Target (autophagy-related protein from Entamoeba, possibly one domain of it): MDPTFPINQPKLPFKQRVSFEERKAFAIQLRQKKPNYVPLVVESDGTSSAINLKKDRFFIPEGSKISDFVKVLVDKYIETDGETPISTVSVKIQTPSKAIQPSNEDTIGSLYAMYQEEDGYLYFIVYRESVFGN

Starting binder (a 94-residue minibinder): KKKKKKKKKELVEELEEDEEENKKSFKIILAAYLILNEENVELDLNSKSGKKIVKRLFRKAQEKYDLSDDDYDEFKEYIYQVAKYLEEEKKRKQ

Modelled complex:
Amino acid sequence: MDPTFPINQPKLPFKQRVSFEERKAFAIQLRQKKPNYVPLVVESDGTSSAINLKKDRFFIPEGSKISDFVKVLVDKYIETDGETPISTVSVKIQTPSKAIQPSNEDTIGSLYAMYQEEDGYLYFIVYRESVFGN
Amino acid sequence: KKKKKKKKKELVEELEEDEEENKKSFKIILAAYLILNEENVELDLNSKSGKKIVKRLFRKAQEKYDLSDDDYDEFKEYIYQVAKYLEEEKKRKQ
Repeated sequence: MDPTFPINQPKLPFKQRVSFEERKAFAIQLRQKKPNYVPLVVESDGTSSAINLKKDRFFIPEGSKISDFVKVLVDKYIETDGETPISTVSVKIQTPSKAIQPSNEDTIGSLYAMYQEEDGYLYFIVYRESVFGN
Repeated sequence: KKKKKKKKKELVEELEEDEEENKKSFKIILAAYLILNEENVELDLNSKSGKKIVKRLFRKAQEKYDLSDDDYDEFKEYIYQVAKYLEEEKKRKQ
């Protein structure tokens, strides 16, 4: 029998790894514990080989700004080969119709209110912007 | 070497994905969520009938989702929180 994934299998996207009901229940549990915090999922888009995250779930204060969160991602959670400057890393929210580029001054709480998914999580895609030599 | 980062609750806090205690609580709140969806009942914590309904729901969750008698107090807390969350979610969608 080999429906099993490899023992060290690549991490599947959160929605493929965890059922909707489990994601919903977990989001409710997190919000119960700290109602001023937002449950997040951050994943690469699968085409960016330069970004490897140490973890894909976060639970952060709703007042946190996007700029502060991205800095923490780069400083602590993106594994680098030594060449990933913070100025080249961004996050976006992918809806069925379009990609939303949050402003650096947007708060996580405002984005959660607008873009939380039905499972109670806010989803970001982290990616590396191409920066022409400014 | 200087440390510029301050530990504040307003910045970022990591999820504790692997703790055994989180797994126990997760099992109970998942059962509460599933039973509420399956039974489609309204809960009123302040009524005698609401308390009877919660106990009935716990017995069903206990059988279906393998909860122990010791899980009742936590289940009671969670099922009202799940019900409140779902009610608030409906209001946001209106």

The site centred on a helical stretch of the target, where Ala25, Phe26 and Ile28 lay among charged and polar residues such as Glu21, Lys24 and Gln29. Binder helices 3 and 5 rested against it, while helix 2 reached toward target Phe58 and Phe59. All structures and outcomes were computed, and none was checked by experiment. Each variant was compared with its parent, the best design up to that point.

In E13D+L30N, the binder gave up Glu13, which formed a salt bridge with target Lys34, and Leu30, which lay against target Glu21, Glu22 and Ala25. The variant ranked far lower and had no reliable pose. A shorter acid may have missed the lysine, and a polar amide may have been a poor substitute for leucine.

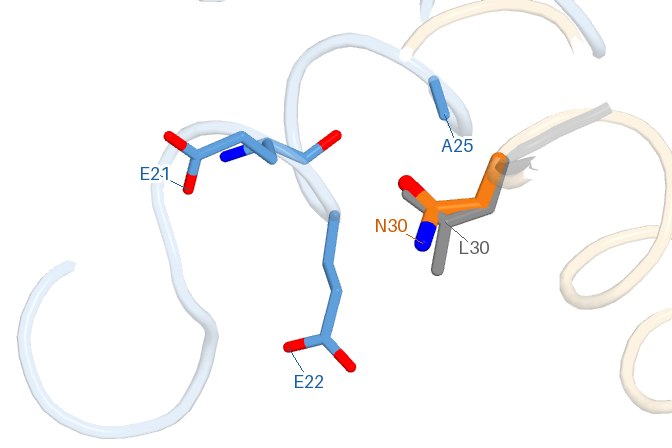
L30N overlaid on the parent's pose near target Glu21, Glu22 and Ala25, with the old side chain gray, the new one orange and target residues blue. The close-ups each come from a single predicted structure, whose polar contacts are dashed; a bond that most other predictions lack is treated as absent in the text.

K9E+S25E changed a loop lysine without stable contacts and a helix 3 serine that grazed target Gln29. Computed binding went up, and this variant became the parent. In a shifted pose, Glu25 packed against and hydrogen-bonded to target Gln29 and formed a salt bridge with target Lys33, while binder Asn22 gained a backbone hydrogen bond to Gln29. Glu9 made no lasting contact, so the reach and charge of Glu25 were the likelier explanation, although neither replacement was tested alone.

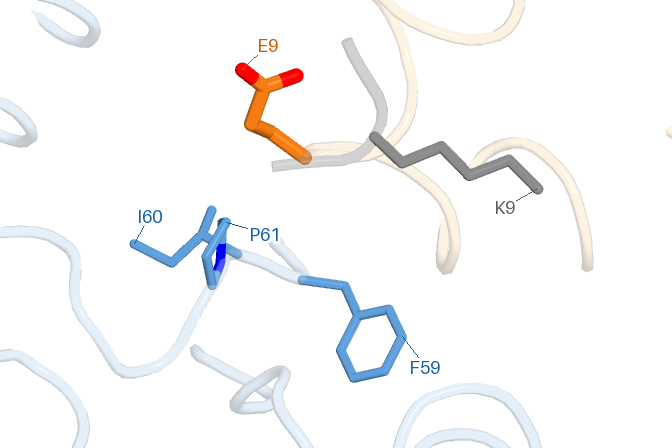
K9E near target Phe59, Ile60 and Pro61, with the old binder overlaid on the new pose.

E10S+L30R replaced Glu10, now just brushing target Lys76, and Leu30, still against target Glu21, Glu22 and Ala25. It was a much poorer predicted binder, with no dependable placement. Despite the nearby acids, arginine may have been too long and polar to sit over the alanine.

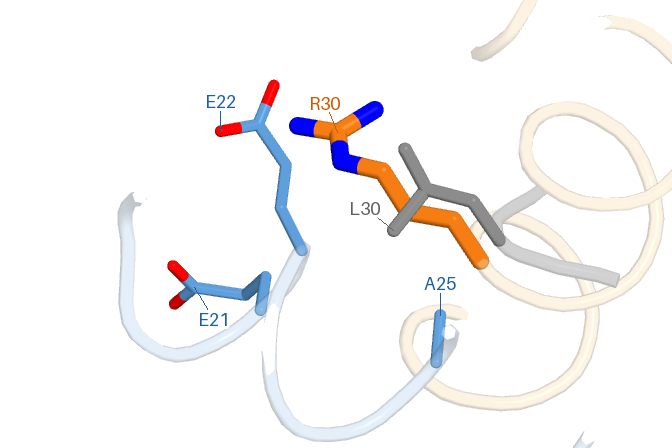
L30R with target Glu21, Glu22 and Ala25.

The pair E10F+V12I altered the same glutamate near target Lys76 and a valine resting on target Phe58. It was predicted to be harmless but no help, and the parent was kept. Ile12 met target Ile60, Phe69 and Val72, whereas Phe10 found no regular partner. One hydrophobic contact had apparently been traded for another of similar value.

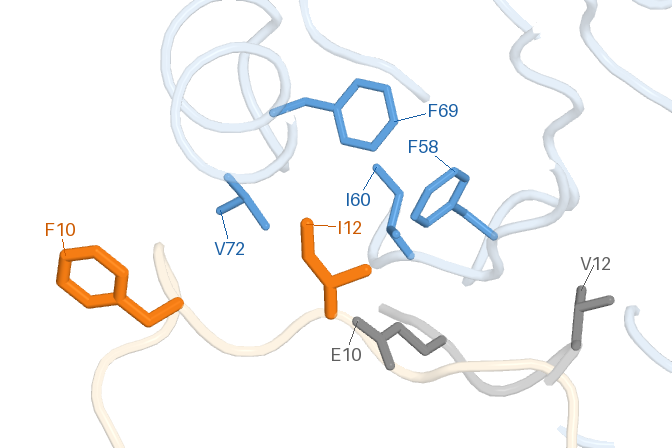
V12I+E10F near target Phe58, Ile60, Phe69 and Val72, with the old binder overlaid on the new pose.

L30M+Y85R combined another replacement of Leu30, over target Ala25 and its acidic neighbours, with one of Tyr85, which covered target Ile28 and Arg31. Computed binding fell sharply, and no pose could be trusted. Flexible methionine may have fitted less well than branched leucine, and Arg85 would have brought positive charge close to target Arg31.

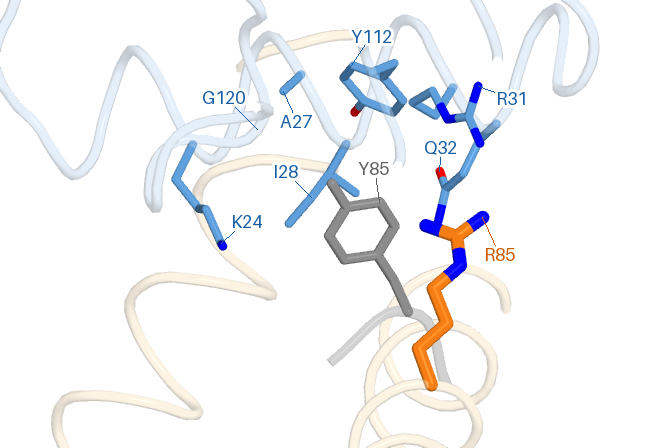
Y85R overlaid on the parent's pose near target Lys24, Ile28 and Arg31.

Before Q81Y+K93N, binder Gln81 leaned on target Gln32, and Lys93 formed a salt bridge with target Glu118. The variant ranked about level with the parent and was not adopted. Tyr81 touched target Ile28 and Gln32 and hydrogen-bonded to the latter's backbone, but Asn93 lost the salt bridge and binder Glu25 stopped packing on target Gln29. Gains and losses may have cancelled.

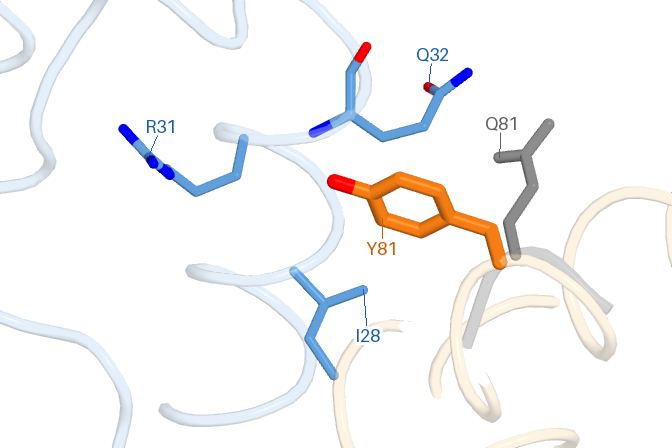
Q81Y with target Ile28, Arg31 and Gln32.

E10F+Y85V removed the glutamate skimming target Lys76 and the tyrosine spanning target Ile28 and Arg31. This combination was predicted to be harmful. Phe10 only grazed target Pro61, and Val85 retained Ile28 but no longer reached Arg31, suggesting that valine was too small to stand in for the ring.

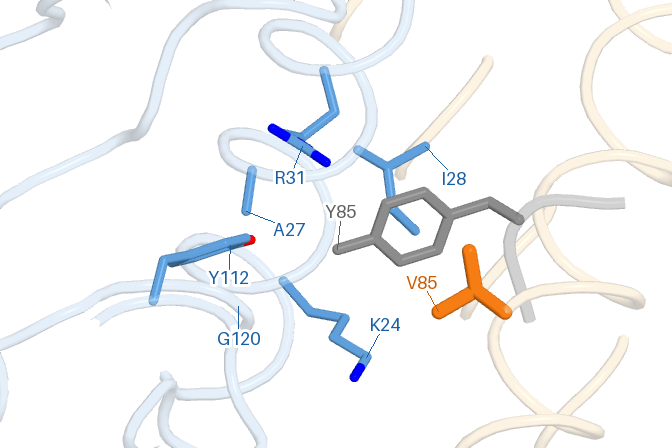
Y85V with target Lys24, Ile28 and Arg31.

V12H+E25R targeted binder Val12, on target Phe58, and Glu25, bonded to target Gln29 and Lys33. The result ranked far below the parent. The pose moved, bringing His12 to target Lys76 and Tyr77, while Arg25 held no stable contact and binder Asn22 lost its bond to Gln29. Reversing the charge opposite Lys33 was a plausible cause.

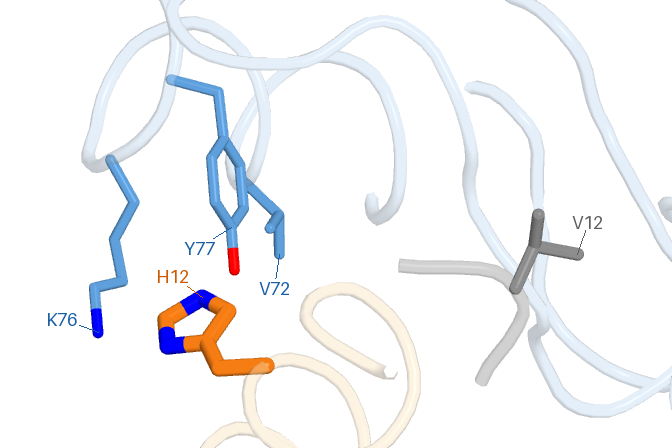
V12H near target Val72, Lys76 and Tyr77, with the old binder overlaid on the new pose.

L30Y+Y33K altered one face of binder helix 3, where Leu30 met target Glu21, Glu22 and Ala25 and Tyr33 met target Glu21 and Lys24. It was predicted to be very harmful and yielded no credible pose. Tyrosine may have been too bulky at position 30, and Lys33 would have put a like charge beside target Lys24.

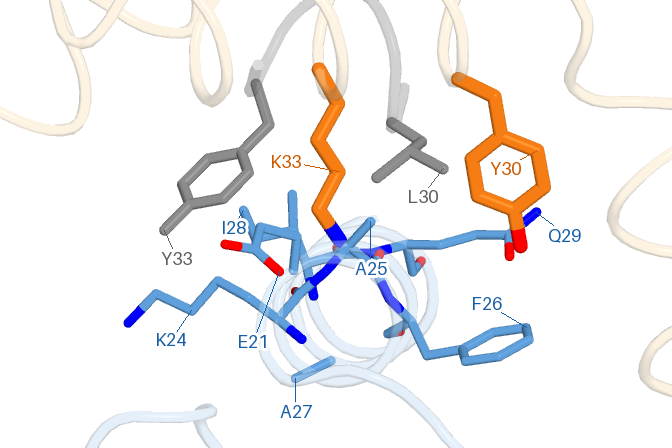
Y33K+L30Y overlaid on the parent's pose near target Glu21, Lys24 and Ala25.

In E10F+Q81I, hydrophobic residues took over from Glu10, at the fringe of target Lys76, and Gln81, against target Gln32. This was a better predicted binder, and both replacements were carried forward. Ile81 still packed on Gln32, and Phe10 had no persistent contact, so the contacts did not explain the gain. Isoleucine may have offered a firmer packing surface, but its effect was not isolated.

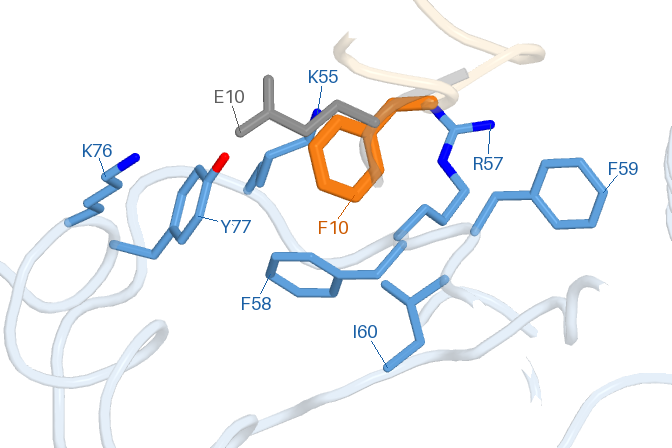
E10F near target Phe58, Ile60, Lys76 and Tyr77.

E17L+D69E changed two binder acids, neither in regular contact with the target. Computed binding went down. Leu17 reached target Phe26 and Glu69 stayed out of the interface, leaving no evident reason for the decline.

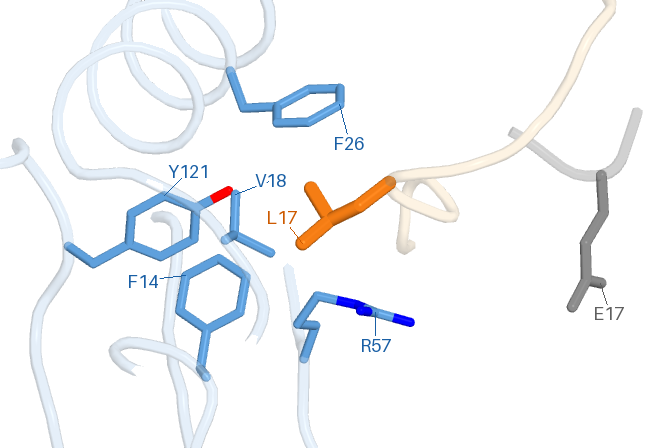
E17L near target Val18, Phe26 and Arg57, with the old binder overlaid on the new pose.

E20M+K93R replaced a glutamate with no stable partner and the lysine paired with target Glu118. The variant ranked lower than its parent. Met20 settled on target Val18 and Phe26 and helix 2 gained contacts, but Arg93 did not keep the salt bridge and binder Asn22 lost its backbone bond to target Gln29. These polar losses may have outweighed the added packing.

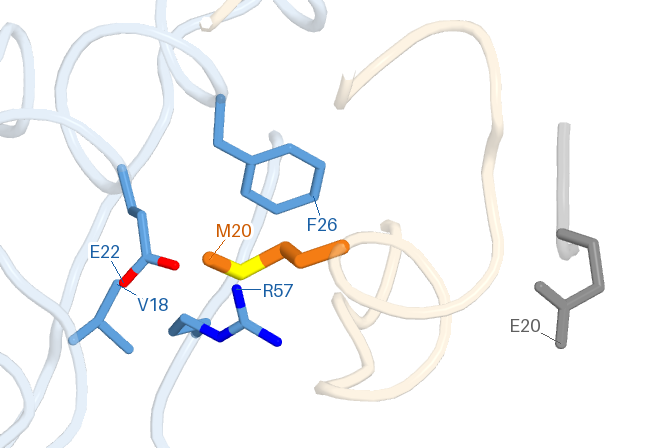
E20M near target Val18, Glu22 and Phe26, with the old binder overlaid on the new pose.

N22Q+Y33W enlarged Asn22, which hydrogen-bonded to target Gln29 and Lys33, and Tyr33, which lay on target Glu21 and Lys24. A far poorer predicted binder resulted. Trp33 kept both partners, but Gln22 retained only the backbone bond to Gln29, and binder Val82 left target Ile28. The larger side chains may have disturbed the seating of the two helices.

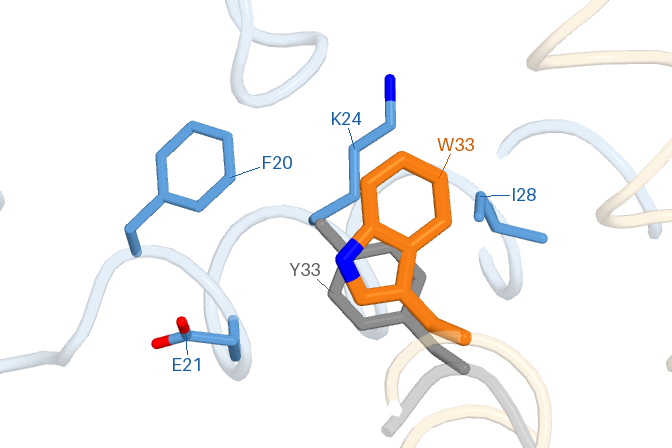
Y33W with target Phe20, Glu21, Lys24 and Ile28.

E9K+E25Y restored the original lysine at a position without steady contacts and removed Glu25, by then bonded to target Gln29, Gln32 and Lys33. Computed binding dropped steeply. Lys9 remained unengaged, Tyr25 merely brushed Gln29, and binder Asn22 and Arg92 lost hydrogen bonds to target Gln29 and Gln116, respectively. Like serine and arginine, tyrosine lacked the carboxylate that seemed to hold this polar cluster together.

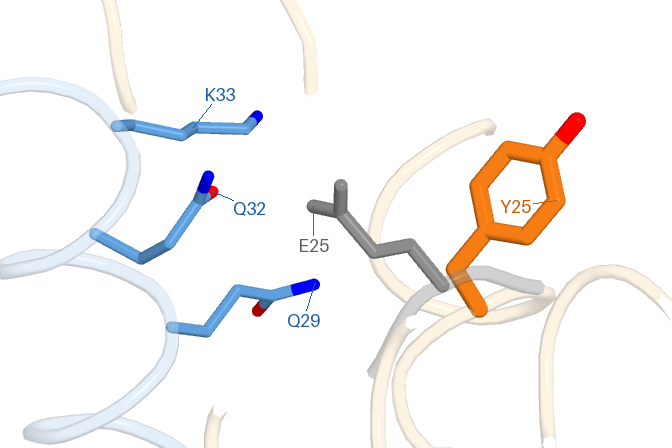
E25Y with target Gln29, Gln32 and Lys33.

F26L+E89N replaced binder Phe26, packed on target Glu22, Ala25 and Phe26, and Glu89, which paired with target Lys24 but lay near the like-charged target Glu118. The pair was predicted to be strongly harmful. Leu26 exchanged Glu22 for Gln29, Asn89 bonded to the Glu118 backbone in place of the salt bridge, and binder Val82 lost target Ile28. Either the missing ring or the missing charge could have been responsible.

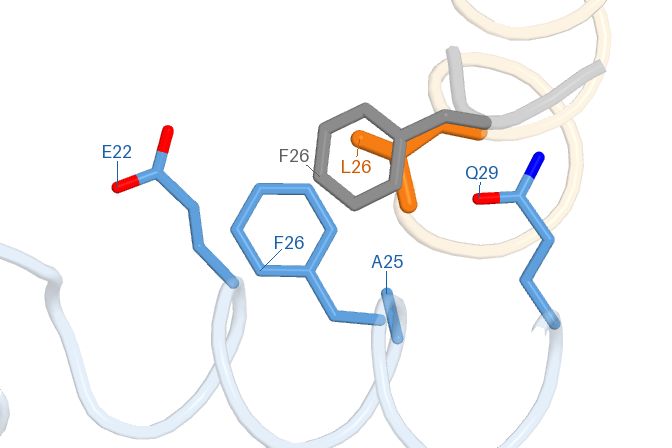
F26L with target Glu22, Ala25, Phe26 and Gln29.

Y85F+E89D trimmed the tyrosine on target Ile28 and Arg31 and the glutamate between target Lys24 and Glu118. Computed binding was essentially unchanged, so the parent stood. Phe85 kept both contacts and added target Gln32, while Asp89 preserved the salt bridge without crowding Glu118. The ring and the negative charge seemed to matter more than the hydroxyl or the acid's length.

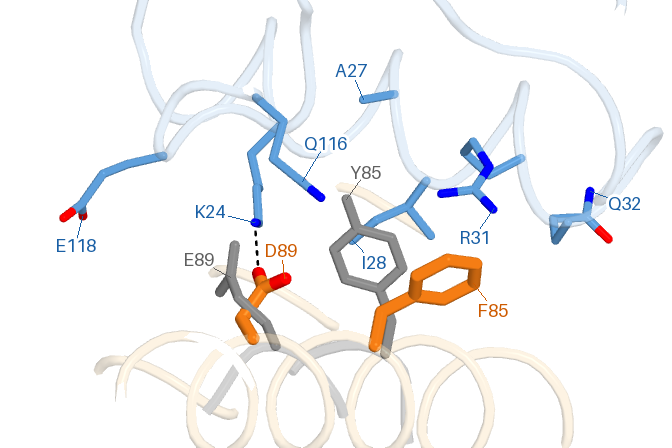
Y85F+E89D with target Lys24, Ile28, Arg31 and Glu118.

The best design carried K9E+E10F+S25E+Q81I, ranked far higher than the start and had a confidently predicted interface.

Final binder: KKKKKKKKEFLVEELEEDEEENKKEFKIILAAYLILNEENVELDLNSKSGKKIVKRLFRKAQEKYDLSDDDYDEFKEYIYIVAKYLEEEKKRKQ

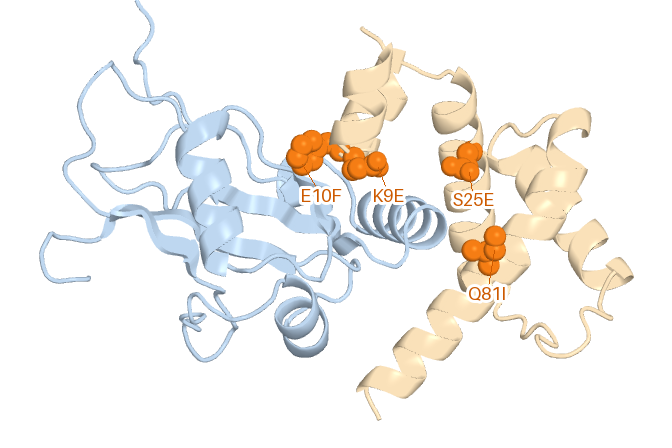
The final complex, with the target pale blue, the binder pale orange and side chains differing from the start shown as orange spheres.

Overall, the predictions favored hydrophobic cover of the target helix, bordered by complementary charges. On binder helix 3, Phe26, Ile29, Leu30, Tyr33 and Leu34 covered the target from Glu21 to Gln29. Glutamate was preferred at position 25, facing target Gln29, Gln32 and Lys33, with Asn22 alongside. On helix 5, the favored residues were isoleucine at 81 against target Gln32, Val82 and an aromatic ring at 85 over target Ile28, and either acid at 89 opposite target Lys24. Binder Arg92 and Lys93 added edge contacts to target Gln116 and Glu118.

Because replacements came in pairs, the cautions for single positions remained inferences. The predictions argued against replacing binder Leu30, Phe26 or Tyr33, lengthening Asn22, removing the ring at 85, or losing the negative charge at 25 or 89. Extra hydrophobic contacts from positions 17 and 20 brought no predicted benefit in the pairs tried.